# Mutating an antibody Fv against a winged helix-turn-helix regulator

The target is a winged helix-turn-helix transcriptional regulator from a Candidatus Aenigmatarchaeota archaeon.

Target sequence: MIVDKKEIILKILREHPDGLTIQEISKLGKMSRITATIYIHELLGEGKVVERKIGAYRLLYLKEKYLESVKEKEIIEKIKEKIK

Starting Fv, numbered sequentially along each chain: VH: EVQLVESGGGLVKPGGSLRLSCAASGFTLYNYYLHWVRQTPEKRLEWVATIRARIDTTYFPDSVKGRFTISRDNAKNSLYLQMNSLRAEDTAVYYCARGPAGGVLGAFRGMEVWGQGTTVTVSS VL: DIVMTQTPLSLSVTPGQPASISCKSSQRVPEFLDLSLLNWYLQKPGQSPQLLIYYASFRASGVPDRFSGSGSGTDFTLKISRVEAEDVGVYYCMQSSFNYRTFGGGTKVEIK

A model of the two together, with the target as the first chain:
Amino acid sequence: MIVDKKEIILKILREHPDGLTIQEISKLGKMSRITATIYIHELLGEGKVVERKIGAYRLLYLKEKYLESVKEKEIIEKIKEKIK
Amino acid sequence: EVQLVESGGGLVKPGGSLRLSCAASGFTLYNYYLHWVRQTPEKRLEWVATIRARIDTTYFPDSVKGRFTISRDNAKNSLYLQMNSLRAEDTAVYYCARGPAGGVLGAFRGMEVWGQGTTVTVSS
Amino acid sequence: DIVMTQTPLSLSVTPGQPASISCKSSQRVPEFLDLSLLNWYLQKPGQSPQLLIYYASFRASGVPDRFSGSGSGTDFTLKISRVEAEDVGVYYCMQSSFNYRTFGGGTKVEIK
Repeated sequence: MIVDKKEIILKILREHPDGLTIQEISKLGKMSRITATIYIHELLGEGKVVERKIGAYRLLYLKEKYLESVKEKEIIEKIKEKIK
Repeated sequence: EVQLVESGGGLVKPGGSLRLSCAASGFTLYNYYLHWVRQTPEKRLEWVATIRARIDTTYFPDSVKGRFTISRDNAKNSLYLQMNSLRAEDTAVYYCARGPAGGVLGAFRGMEVWGQGTTVTVSS
Repeated sequence: DIVMTQTPLSLSVTPGQPASISCKSSQRVPEFLDLSLLNWYLQKPGQSPQLLIYYASFRASGVPDRFSGSGSGTDFTLKISRVEAEDVGVYYCMQSSFNYRTFGGGTKVEIK
């Protein structure tokens, strides 16, 4: 059975919505760092994955999970503005 | 009720080892960021370990890196801190703490649930 | 490493008066979605620390609205609009980057 490396990466990112480094993705997906980098760049170009720098680390997110966090931020900001 | 209870503190000589336990109730550890934070006799707070939600990735400050390890046992719903090569400056009250459940924003919301702490004294 | 410096080291306040605590970092505190990754904790006498503020300005659940946080970059402030007896304790800021966390040295708040 031929296993699609991009689908493996997408599944991993779905299970880890809080983001992963390329090294963590390669380890979980049992692929070389070079292979993971190639497919992650393709997924970035396809708009399925988002990369963000936090401190010294670059984290990869599934785009749908990242967009959920933008909505969550808006909700939290709305709650902050209200009196309990 | 969500609760964390530390145990395993005590008196140990420099160079010795000690394993701290943190029993969780009211939630499953697997889905949360988990931390150990210590408070020195001077009342300074120092972060000493984190284990990520849902994977085995761990982080440590340089002061304990290579000497301390953090792990969890999902079957026992317990978090552990293994401390080796202990030094006098490791003397502190050790707290376990839970961050929020995994998720993009939740990873950074801080330490929401704390145990009551267990005391470690490293002395000749 | 990011060093967090709090001032003052201690603060003696008449009940009902405001209090202000400063936290300054040696480097820019990391951000995510334009939210500074900075927390404030209170440790009351004989208790474990408790979370007051996250993302520099968001109150944790159950925290009274007399507590407010502000700031960005390297300079952050916690304000208590009217100090009450139950607010006595040590206040700590903490920066959280992806892979490490650093607490400030603490500010002790007492009632005059």

Every structure and binding outcome here comes from computation, not measurement.

## Heavy-chain Val104 to Pro; light-chain Tyr100 to Thr

Q: Val104 in CDR-H3 rests against target Tyr61 and Ser69, while Tyr100 in CDR-L3 has no steady contact. Would these mutations make the binder hold more firmly?

A: Yes, a firmer hold is predicted, and this variant becomes the running best, the base for further mutations until bettered. Pro104 meets target Pro17 and Ser69, and heavy-chain Arg109 gains a salt bridge to target Glu72. Proline may stiffen the loop helpfully, though neither mutation is tested alone.

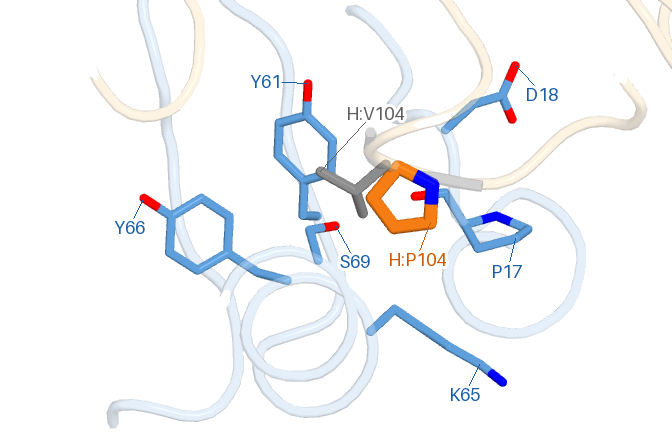
Heavy-chain Val104 to Pro (old side chain gray, new orange) near target Pro17, Tyr61 and Ser69 (blue). The close-ups each come from a single predicted structure, whose polar contacts are dashed; some don't hold up in repeat predictions, and the text doesn't count them.

## Heavy-chain Arg54 to Asn; light-chain Phe58 to Met

Q: Arg54 in CDR-H2 hydrogen-bonds to the target's Glu15 backbone, and Phe58 in CDR-L2 covers target Ile76, Glu77 and Lys80. Does this variant lose affinity?

A: Probably, by the prediction, so it is dropped. Asn54 only grazes target His16, Met58 misses target Glu77, and the heavy-chain Arg109 salt bridge disappears. Flexible methionine may cover the helix less well than a ring.

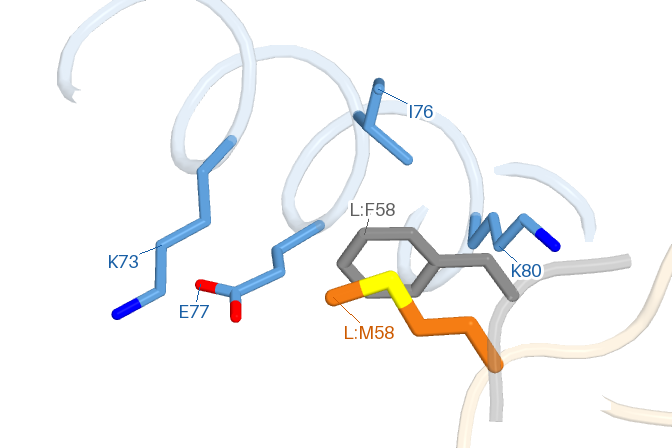
Light-chain Phe58 to Met near target Ile76, Glu77 and Lys80.

## Heavy-chain Pro104 to Ile, Gly106 to Leu, Arg109 to Tyr; light-chain Phe58 to Ile

Q: In CDR-H3, Pro104 touches target Pro17 and Ser69, Gly106 has no steady partner, and Arg109 pairs with target Glu72. Phe58 covers target Ile76, Glu77 and Lys80. What is the expected effect?

A: Binding is expected to diminish greatly. Ile104 reaches more of the target and Leu106 brushes target Glu72, but Tyr109 loses the salt bridge and Ile58 keeps only target Ile76. A looser loop and poorer helix coverage may contribute.

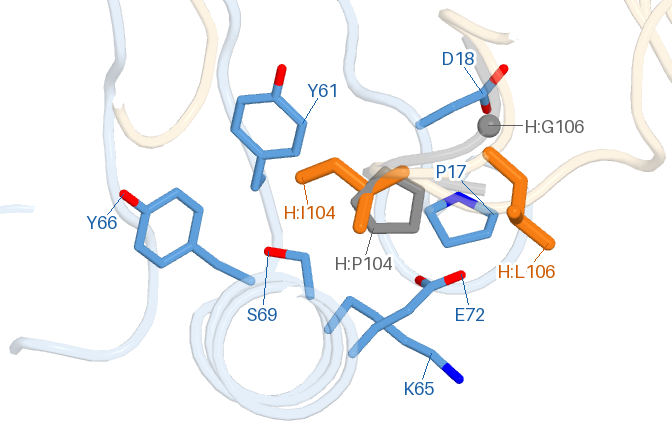
Heavy-chain Pro104 to Ile and Gly106 to Leu near target Pro17, Ser69 and Glu72.

## Heavy-chain Arg52 to Tyr, Gly103 to His; light-chain Arg59 to Val, Asn99 to Trp

Q: Arg52 in CDR-H2 forms salt bridges with target Asp18 and Glu24 and bonds to the Gly19 backbone. Gly103 in CDR-H3 grazes target Pro17 and Asp18, Arg59 in CDR-L2 brushes target Ile83, and Asn99 in CDR-L3 hydrogen-bonds to target Tyr57. Which way does affinity move?

A: Sharply downward, in the prediction. The complex is too uncertain to show new contacts, but removing a positive charge between two acidic residues is a plausible cause.

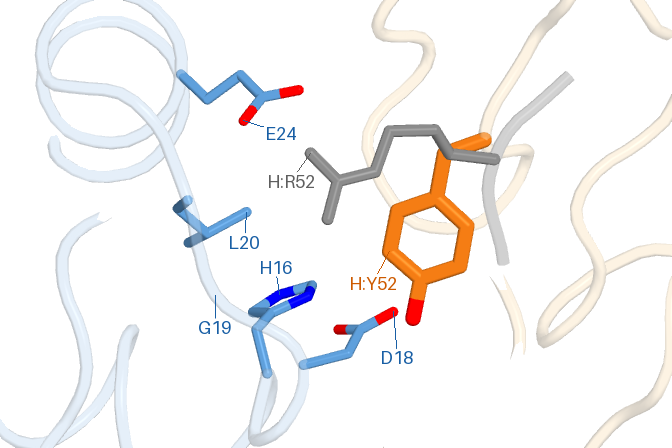
Heavy-chain Arg52 to Tyr near target Asp18, Gly19 and Glu24.

## Heavy-chain Arg52 to Trp, Gly103 to Ala

Q: Arg52 bridges target Asp18 and Glu24, while Gly103 skims target Pro17 and Asp18. True or false: these mutations strengthen binding.

A: False; predicted binding is far weaker, again without a reliable placement. Tryptophan cannot replace arginine's charge, although both variants that change Arg52 also change Gly103.

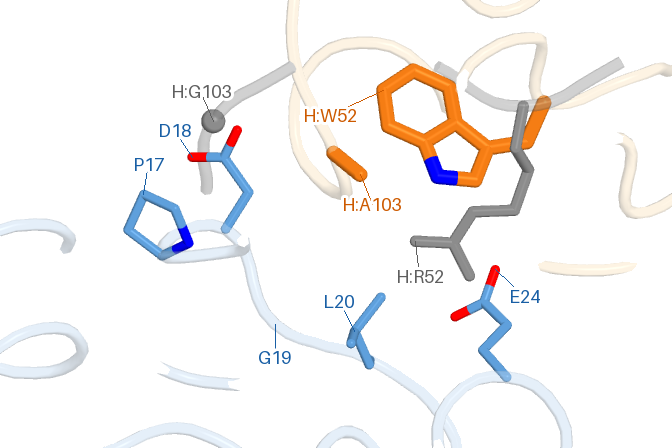
Heavy-chain Arg52 to Trp and Gly103 to Ala near target Pro17, Asp18 and Glu24.

## Heavy-chain Leu105 to Pro; light-chain Leu35 to Ile, Tyr54 to Arg, Ser57 to Asp

Q: Leu105 in CDR-H3 lies against target Glu72 and Lys73, and Leu35 in CDR-L1 shares that lysine. Framework Tyr54 grazes target Ile76, and Ser57 in CDR-L2 hydrogen-bonds to target Lys80. Do these mutations undermine the running best?

A: Yes, severely, the prediction says. No dependable arrangement emerges, so contacts cannot explain the loss. All four positions face one target helix, and changing them together may spoil the fit.

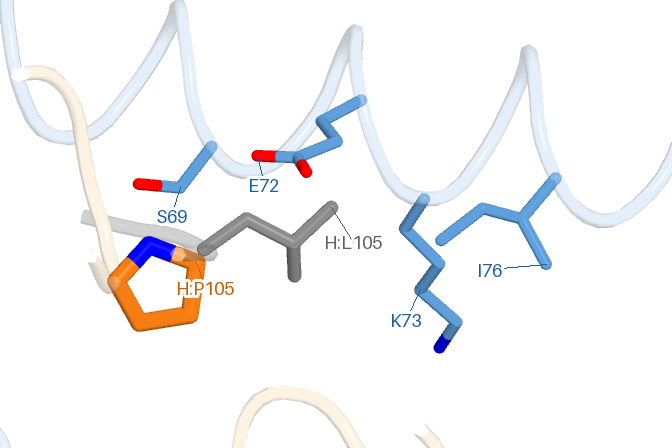
Heavy-chain Leu105 to Pro near target Ser69, Glu72 and Lys73.

## Heavy-chain Gly103 to Thr, Glu112 to Asp

Q: In CDR-H3, Gly103 skims target Pro17 and Asp18, and Glu112 makes no lasting contact. Would this variant hold the target more firmly?

A: Yes, more firmly as modelled, and it becomes the running best. Thr103 also brushes target Ser69 and Glu72. Heavy-chain Pro104 gains target Tyr61, and the neighboring Leu105 backbone hydrogen-bonds to target Ser69, suggesting that the pair seats the loop better.

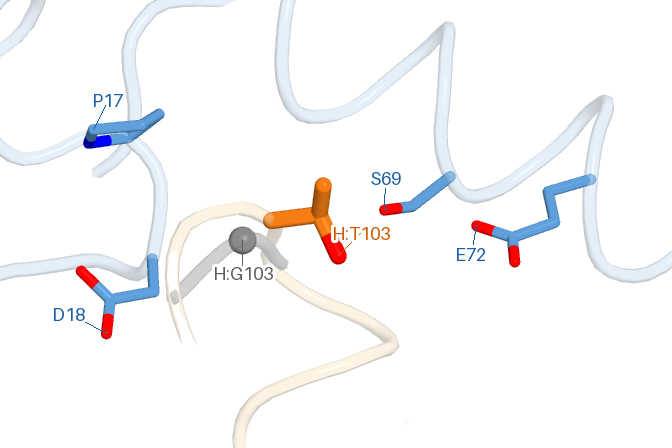
Heavy-chain Gly103 to Thr near target Pro17, Asp18, Ser69 and Glu72.

## Heavy-chain Thr57 to Lys, Thr103 to Arg, Pro104 to Leu; light-chain Phe98 to Tyr

Q: Thr57 in CDR-H2 hydrogen-bonds to target Glu24, Thr103 makes glancing contacts, and Pro104 nestles among target Pro17, Tyr61, Lys65 and Ser69. Phe98 in CDR-L3 meets target Thr21, Tyr57 and Leu59. Does this variant lose affinity?

A: Yes, a large loss is predicted. Tyr98 gains a hydrogen bond to target Glu24, but Lys57 loses one, and Arg103 makes only faint contact. Leu104 keeps just target Ser69, and the heavy-chain Leu105 backbone bond goes, so CDR-H3 may be unseated.

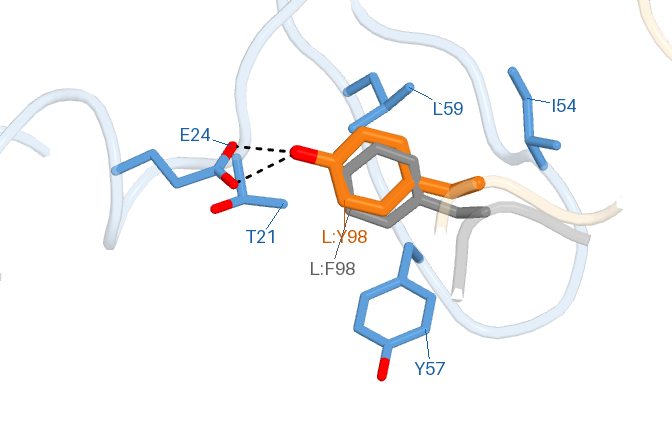
Light-chain Phe98 to Tyr near target Glu24, Tyr57 and Leu59.

## Heavy-chain Tyr33 to Gly, Pro104 to Ile, Ala107 to Ser; light-chain Thr100 to Tyr

Q: Tyr33 in CDR-H1 hydrogen-bonds to target Asp18, which Ala107 in CDR-H3 grazes. Pro104 meets target Pro17, Tyr61, Lys65 and Ser69, while Thr100 has no steady partner. What effect is expected?

A: Binding is expected to diminish. Gly33 loses its bond, Ile104 misses target Pro17, and the heavy-chain Leu105 backbone bond disappears. Ser107 and Tyr100 add no contacts. The losses seem to outweigh gains elsewhere.

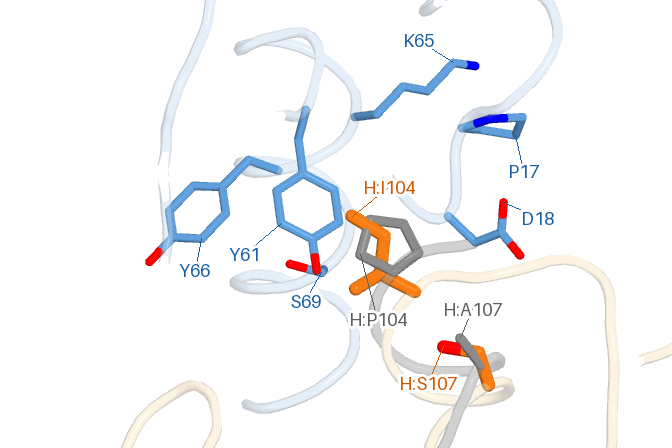
Heavy-chain Pro104 to Ile and Ala107 to Ser near target Pro17, Asp18 and Tyr61.

## Heavy-chain Arg54 to Gln; light-chain Leu35 to Gln

Q: Arg54 now only brushes target Glu15 and His16, and Leu35 leans on target Lys73. Which way does affinity move?

A: Predicted affinity falls steeply. Yet Gln54 rests on target His16, and Gln35 keeps target Lys73 while bonding to Glu77. Heavy-chain Pro104 loses target Lys65, but the contacts do not explain so large a drop.

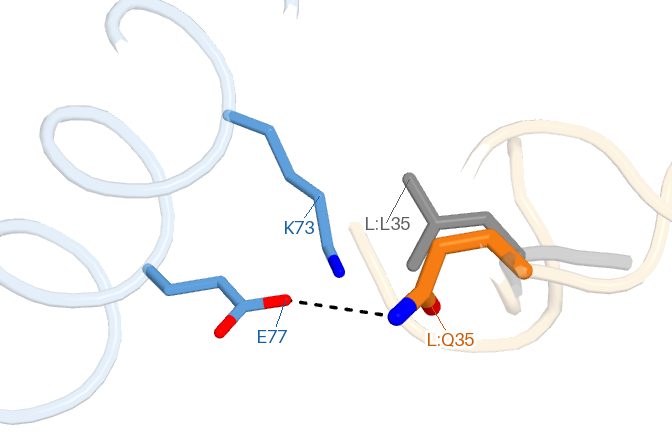
Light-chain Leu35 to Gln near target Lys73 and Glu77.

## Heavy-chain Leu105 to Asp; light-chain Glu31 to Val

Q: Leu105 bonds through its backbone to target Ser69 and lies against Glu72 and Lys73. Glu31 in CDR-L1 skims target Lys53 and Ile54. True or false: these mutations strengthen binding.

A: False; computed binding weakens. Val31 keeps the same faint contacts, whereas Asp105 gives up leucine's and puts a negative charge beside target Glu72, making it the likelier cause.

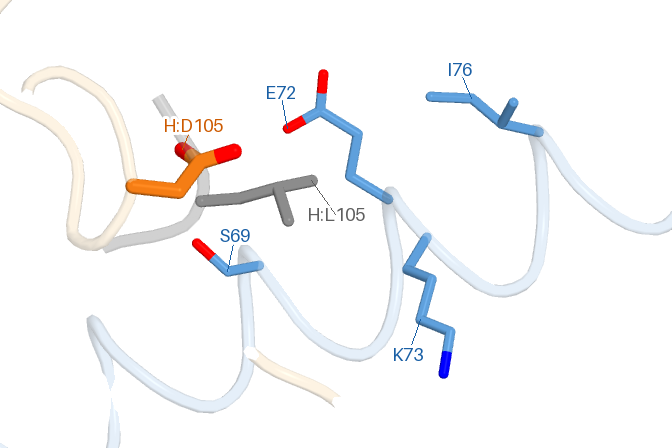
Heavy-chain Leu105 to Asp near target Ser69, Glu72 and Lys73.

## Heavy-chain Leu105 to Val; light-chain Phe98 to Lys

Q: Leu105 spans target Ser69, Glu72 and Lys73, and Phe98 meets target Thr21, Tyr57 and Leu59. Does this pair undermine the running best?

A: Yes, predicted binding suffers greatly. The shorter Val105 misses target Lys73. Lys98 gains a salt bridge to target Glu24 while heavy-chain Arg52 loses its own, and heavy-chain Ile55 leaves target Glu24 and Leu28. The lysine may be competing for an acid that is already paired.

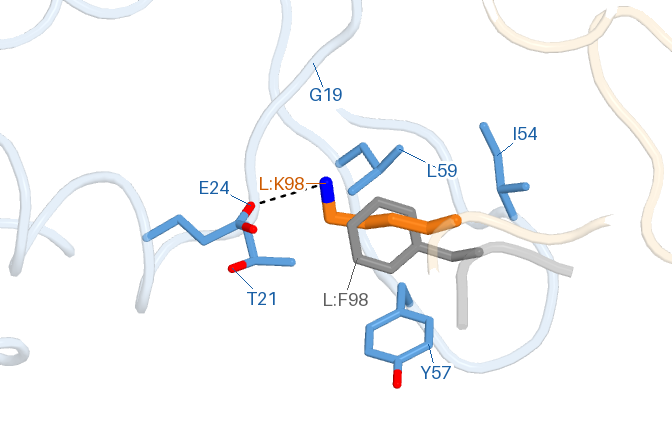
Light-chain Phe98 to Lys near target Thr21, Glu24 and Tyr57.

## Light-chain Phe32 to Ile, Ser57 to Arg

Q: Phe32 in CDR-L1 sits against target Ile54, Tyr61 and Tyr66, and Ser57 hydrogen-bonds to target Lys80. Would this variant hold more firmly?

A: No, far less firmly as modelled. Ile32 loses target Tyr61. Arg57 pairs with target Glu77 but approaches the target's positive Lys73 and Lys80. Lost aromatic packing and charge repulsion could both matter.

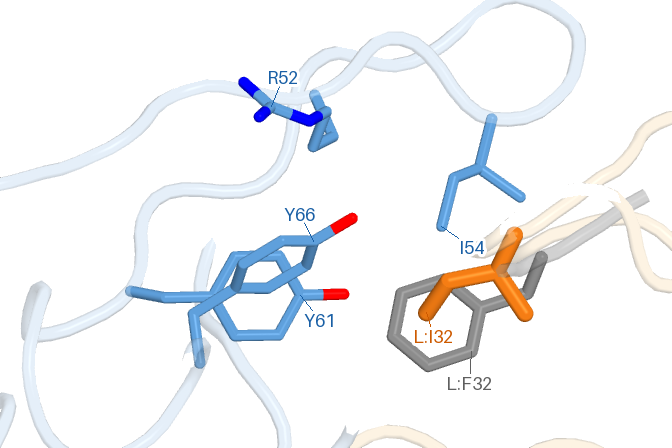
Light-chain Phe32 to Ile near target Ile54, Tyr61 and Tyr66.

## Heavy-chain Tyr30 to Arg, Gly99 to Thr, Gly106 to Glu; light-chain Glu31 to Ser

Q: Tyr30 in CDR-H1 and Gly99 and Gly106 in CDR-H3 lack steady contacts, while Glu31 skims target Lys53 and Ile54. Does this variant lose affinity?

A: No, it gains predicted affinity and becomes the running best. None of the new residues makes a steady favorable contact, and Glu106 even sits near the like-charged target Glu72. The benefit may be indirect: heavy-chain Arg54 now lies on target His16 and Pro17 and forms a salt bridge with Asp18.

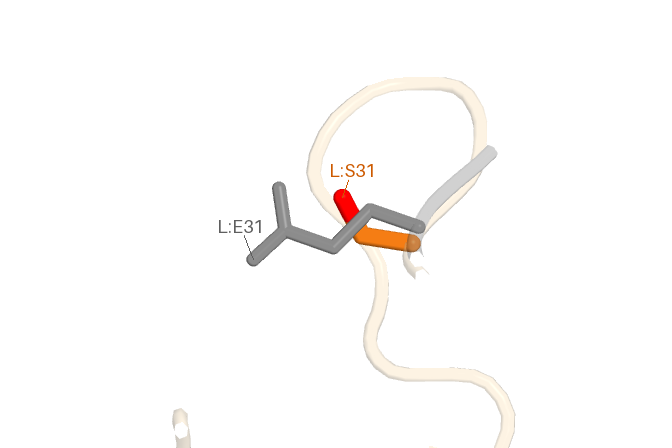
Light-chain Glu31 to Ser, with no target residue near enough to draw.

## Heavy-chain Arg54 to Tyr; light-chain Phe32 to Val

Q: Arg54 engages target His16, Pro17 and Asp18, and Phe32 touches target Arg52, Ile54, Tyr61 and Tyr66. What is the expected effect?

A: Binding is expected to diminish sharply. Tyr54 keeps its neighbors but cannot form the salt bridge, and Val32 retains only target Ile54. Either loss could be responsible.

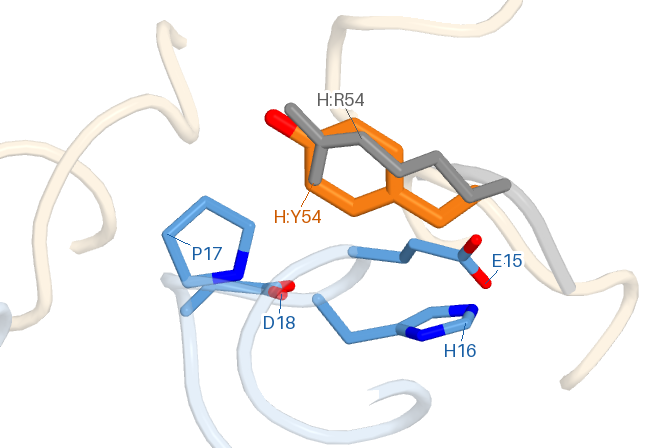
Heavy-chain Arg54 to Tyr near target His16, Pro17 and Asp18.

## Heavy-chain Thr103 to Ser, Arg109 to Asn

Q: Thr103 now hydrogen-bonds to target Ser69 and Glu72, and Arg109 pairs with that same glutamate. Which way does affinity move?

A: Predicted affinity stays about level, and the running best stands. Ser103 makes only light contacts and Asn109 no steady one, suggesting that these polar bonds contribute little, perhaps because water competes for them.

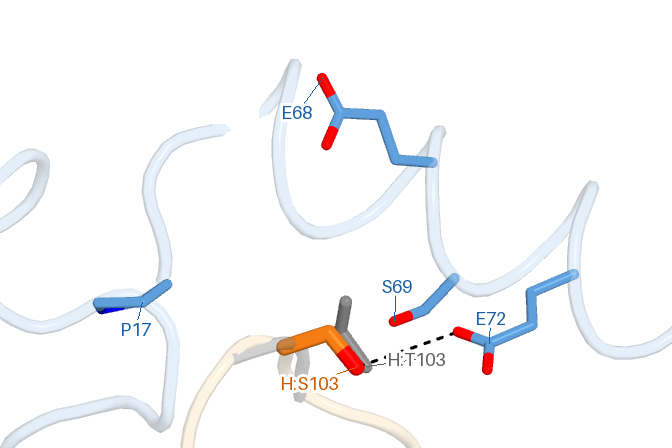
Heavy-chain Thr103 to Ser near target Ser69 and Glu72.

## Heavy-chain Ala107 to Arg; light-chain Phe58 to Asn

Q: Ala107 grazes target Asp18, and Phe58 covers target Ile76, Glu77 and Lys80. True or false: these mutations strengthen binding.

A: False; predicted binding weakens. Arg107 bonds to the target's Asp18 backbone, but Asn58 keeps only target Ile76, and heavy-chain Thr57 loses its bond to target Glu24. Reduced helix coverage may again contribute.

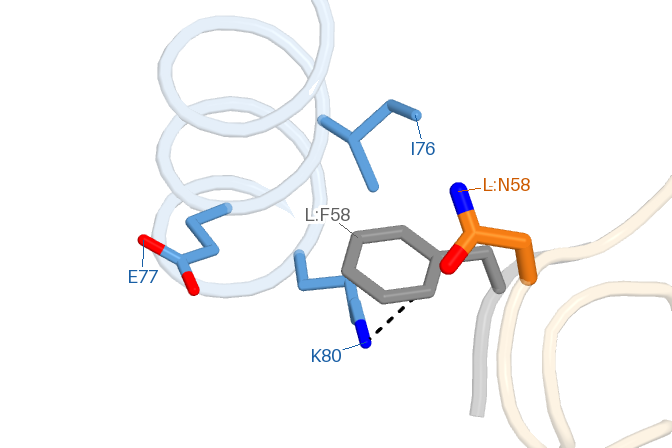
Light-chain Phe58 to Asn near target Ile76, Glu77 and Lys80.

## The mutations carried forward

The overall best carries heavy-chain Tyr30 to Arg, Gly99 to Thr, Gly103 to Thr, Val104 to Pro, Gly106 to Glu and Glu112 to Asp, with light-chain Glu31 to Ser and Tyr100 to Thr. It is predicted to bind far better than the start.

Its sequence: VH: EVQLVESGGGLVKPGGSLRLSCAASGFTLRNYYLHWVRQTPEKRLEWVATIRARIDTTYFPDSVKGRFTISRDNAKNSLYLQMNSLRAEDTAVYYCARTPAGTPLEAFRGMDVWGQGTTVTVSS VL: DIVMTQTPLSLSVTPGQPASISCKSSQRVPSFLDLSLLNWYLQKPGQSPQLLIYYASFRASGVPDRFSGSGSGTDFTLKISRVEAEDVGVYYCMQSSFNTRTFGGGTKVEIK

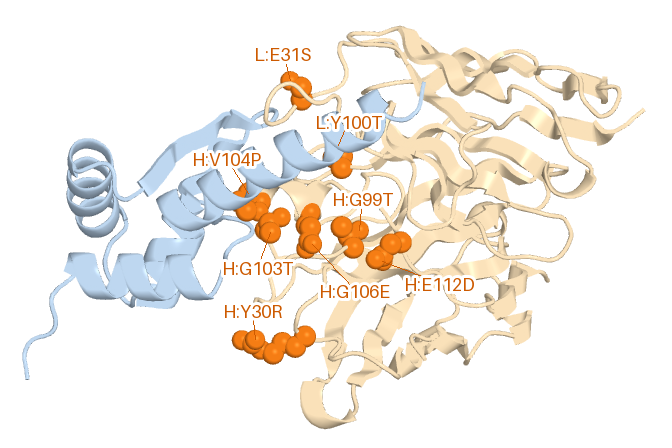
The final complex, with the target pale blue, the binder pale orange and mutated side chains as orange spheres.

## What this target wants from a binder

Because every variant combines mutations, preferences at single positions are inferences. On the heavy chain, the predictions favor positive Arg52 and Arg54 and hydrogen-bonding Tyr33 and Thr57 facing the target's acidic Asp18 and Glu24. They also favor rigid Pro104 and nonpolar Leu105 near target Ser69, while Arg109's salt bridge appears dispensable.

On the light chain, they favor aromatic rings: Phe32 against target Ile54, Tyr61 and Tyr66, Phe58 along target Ile76, Glu77 and Lys80, and Phe98 on target Tyr57 and Leu59. Small, neutral Ser57 suits the space beside target Lys80.

The predicted gains come from changing CDR-H3 and positions with little direct contact. The predictions argue against replacing the CDR-H2 arginines, shrinking those phenylalanines, or putting charges where tried at heavy-chain 105 and light-chain 57 and 98, even when a new salt bridge appears.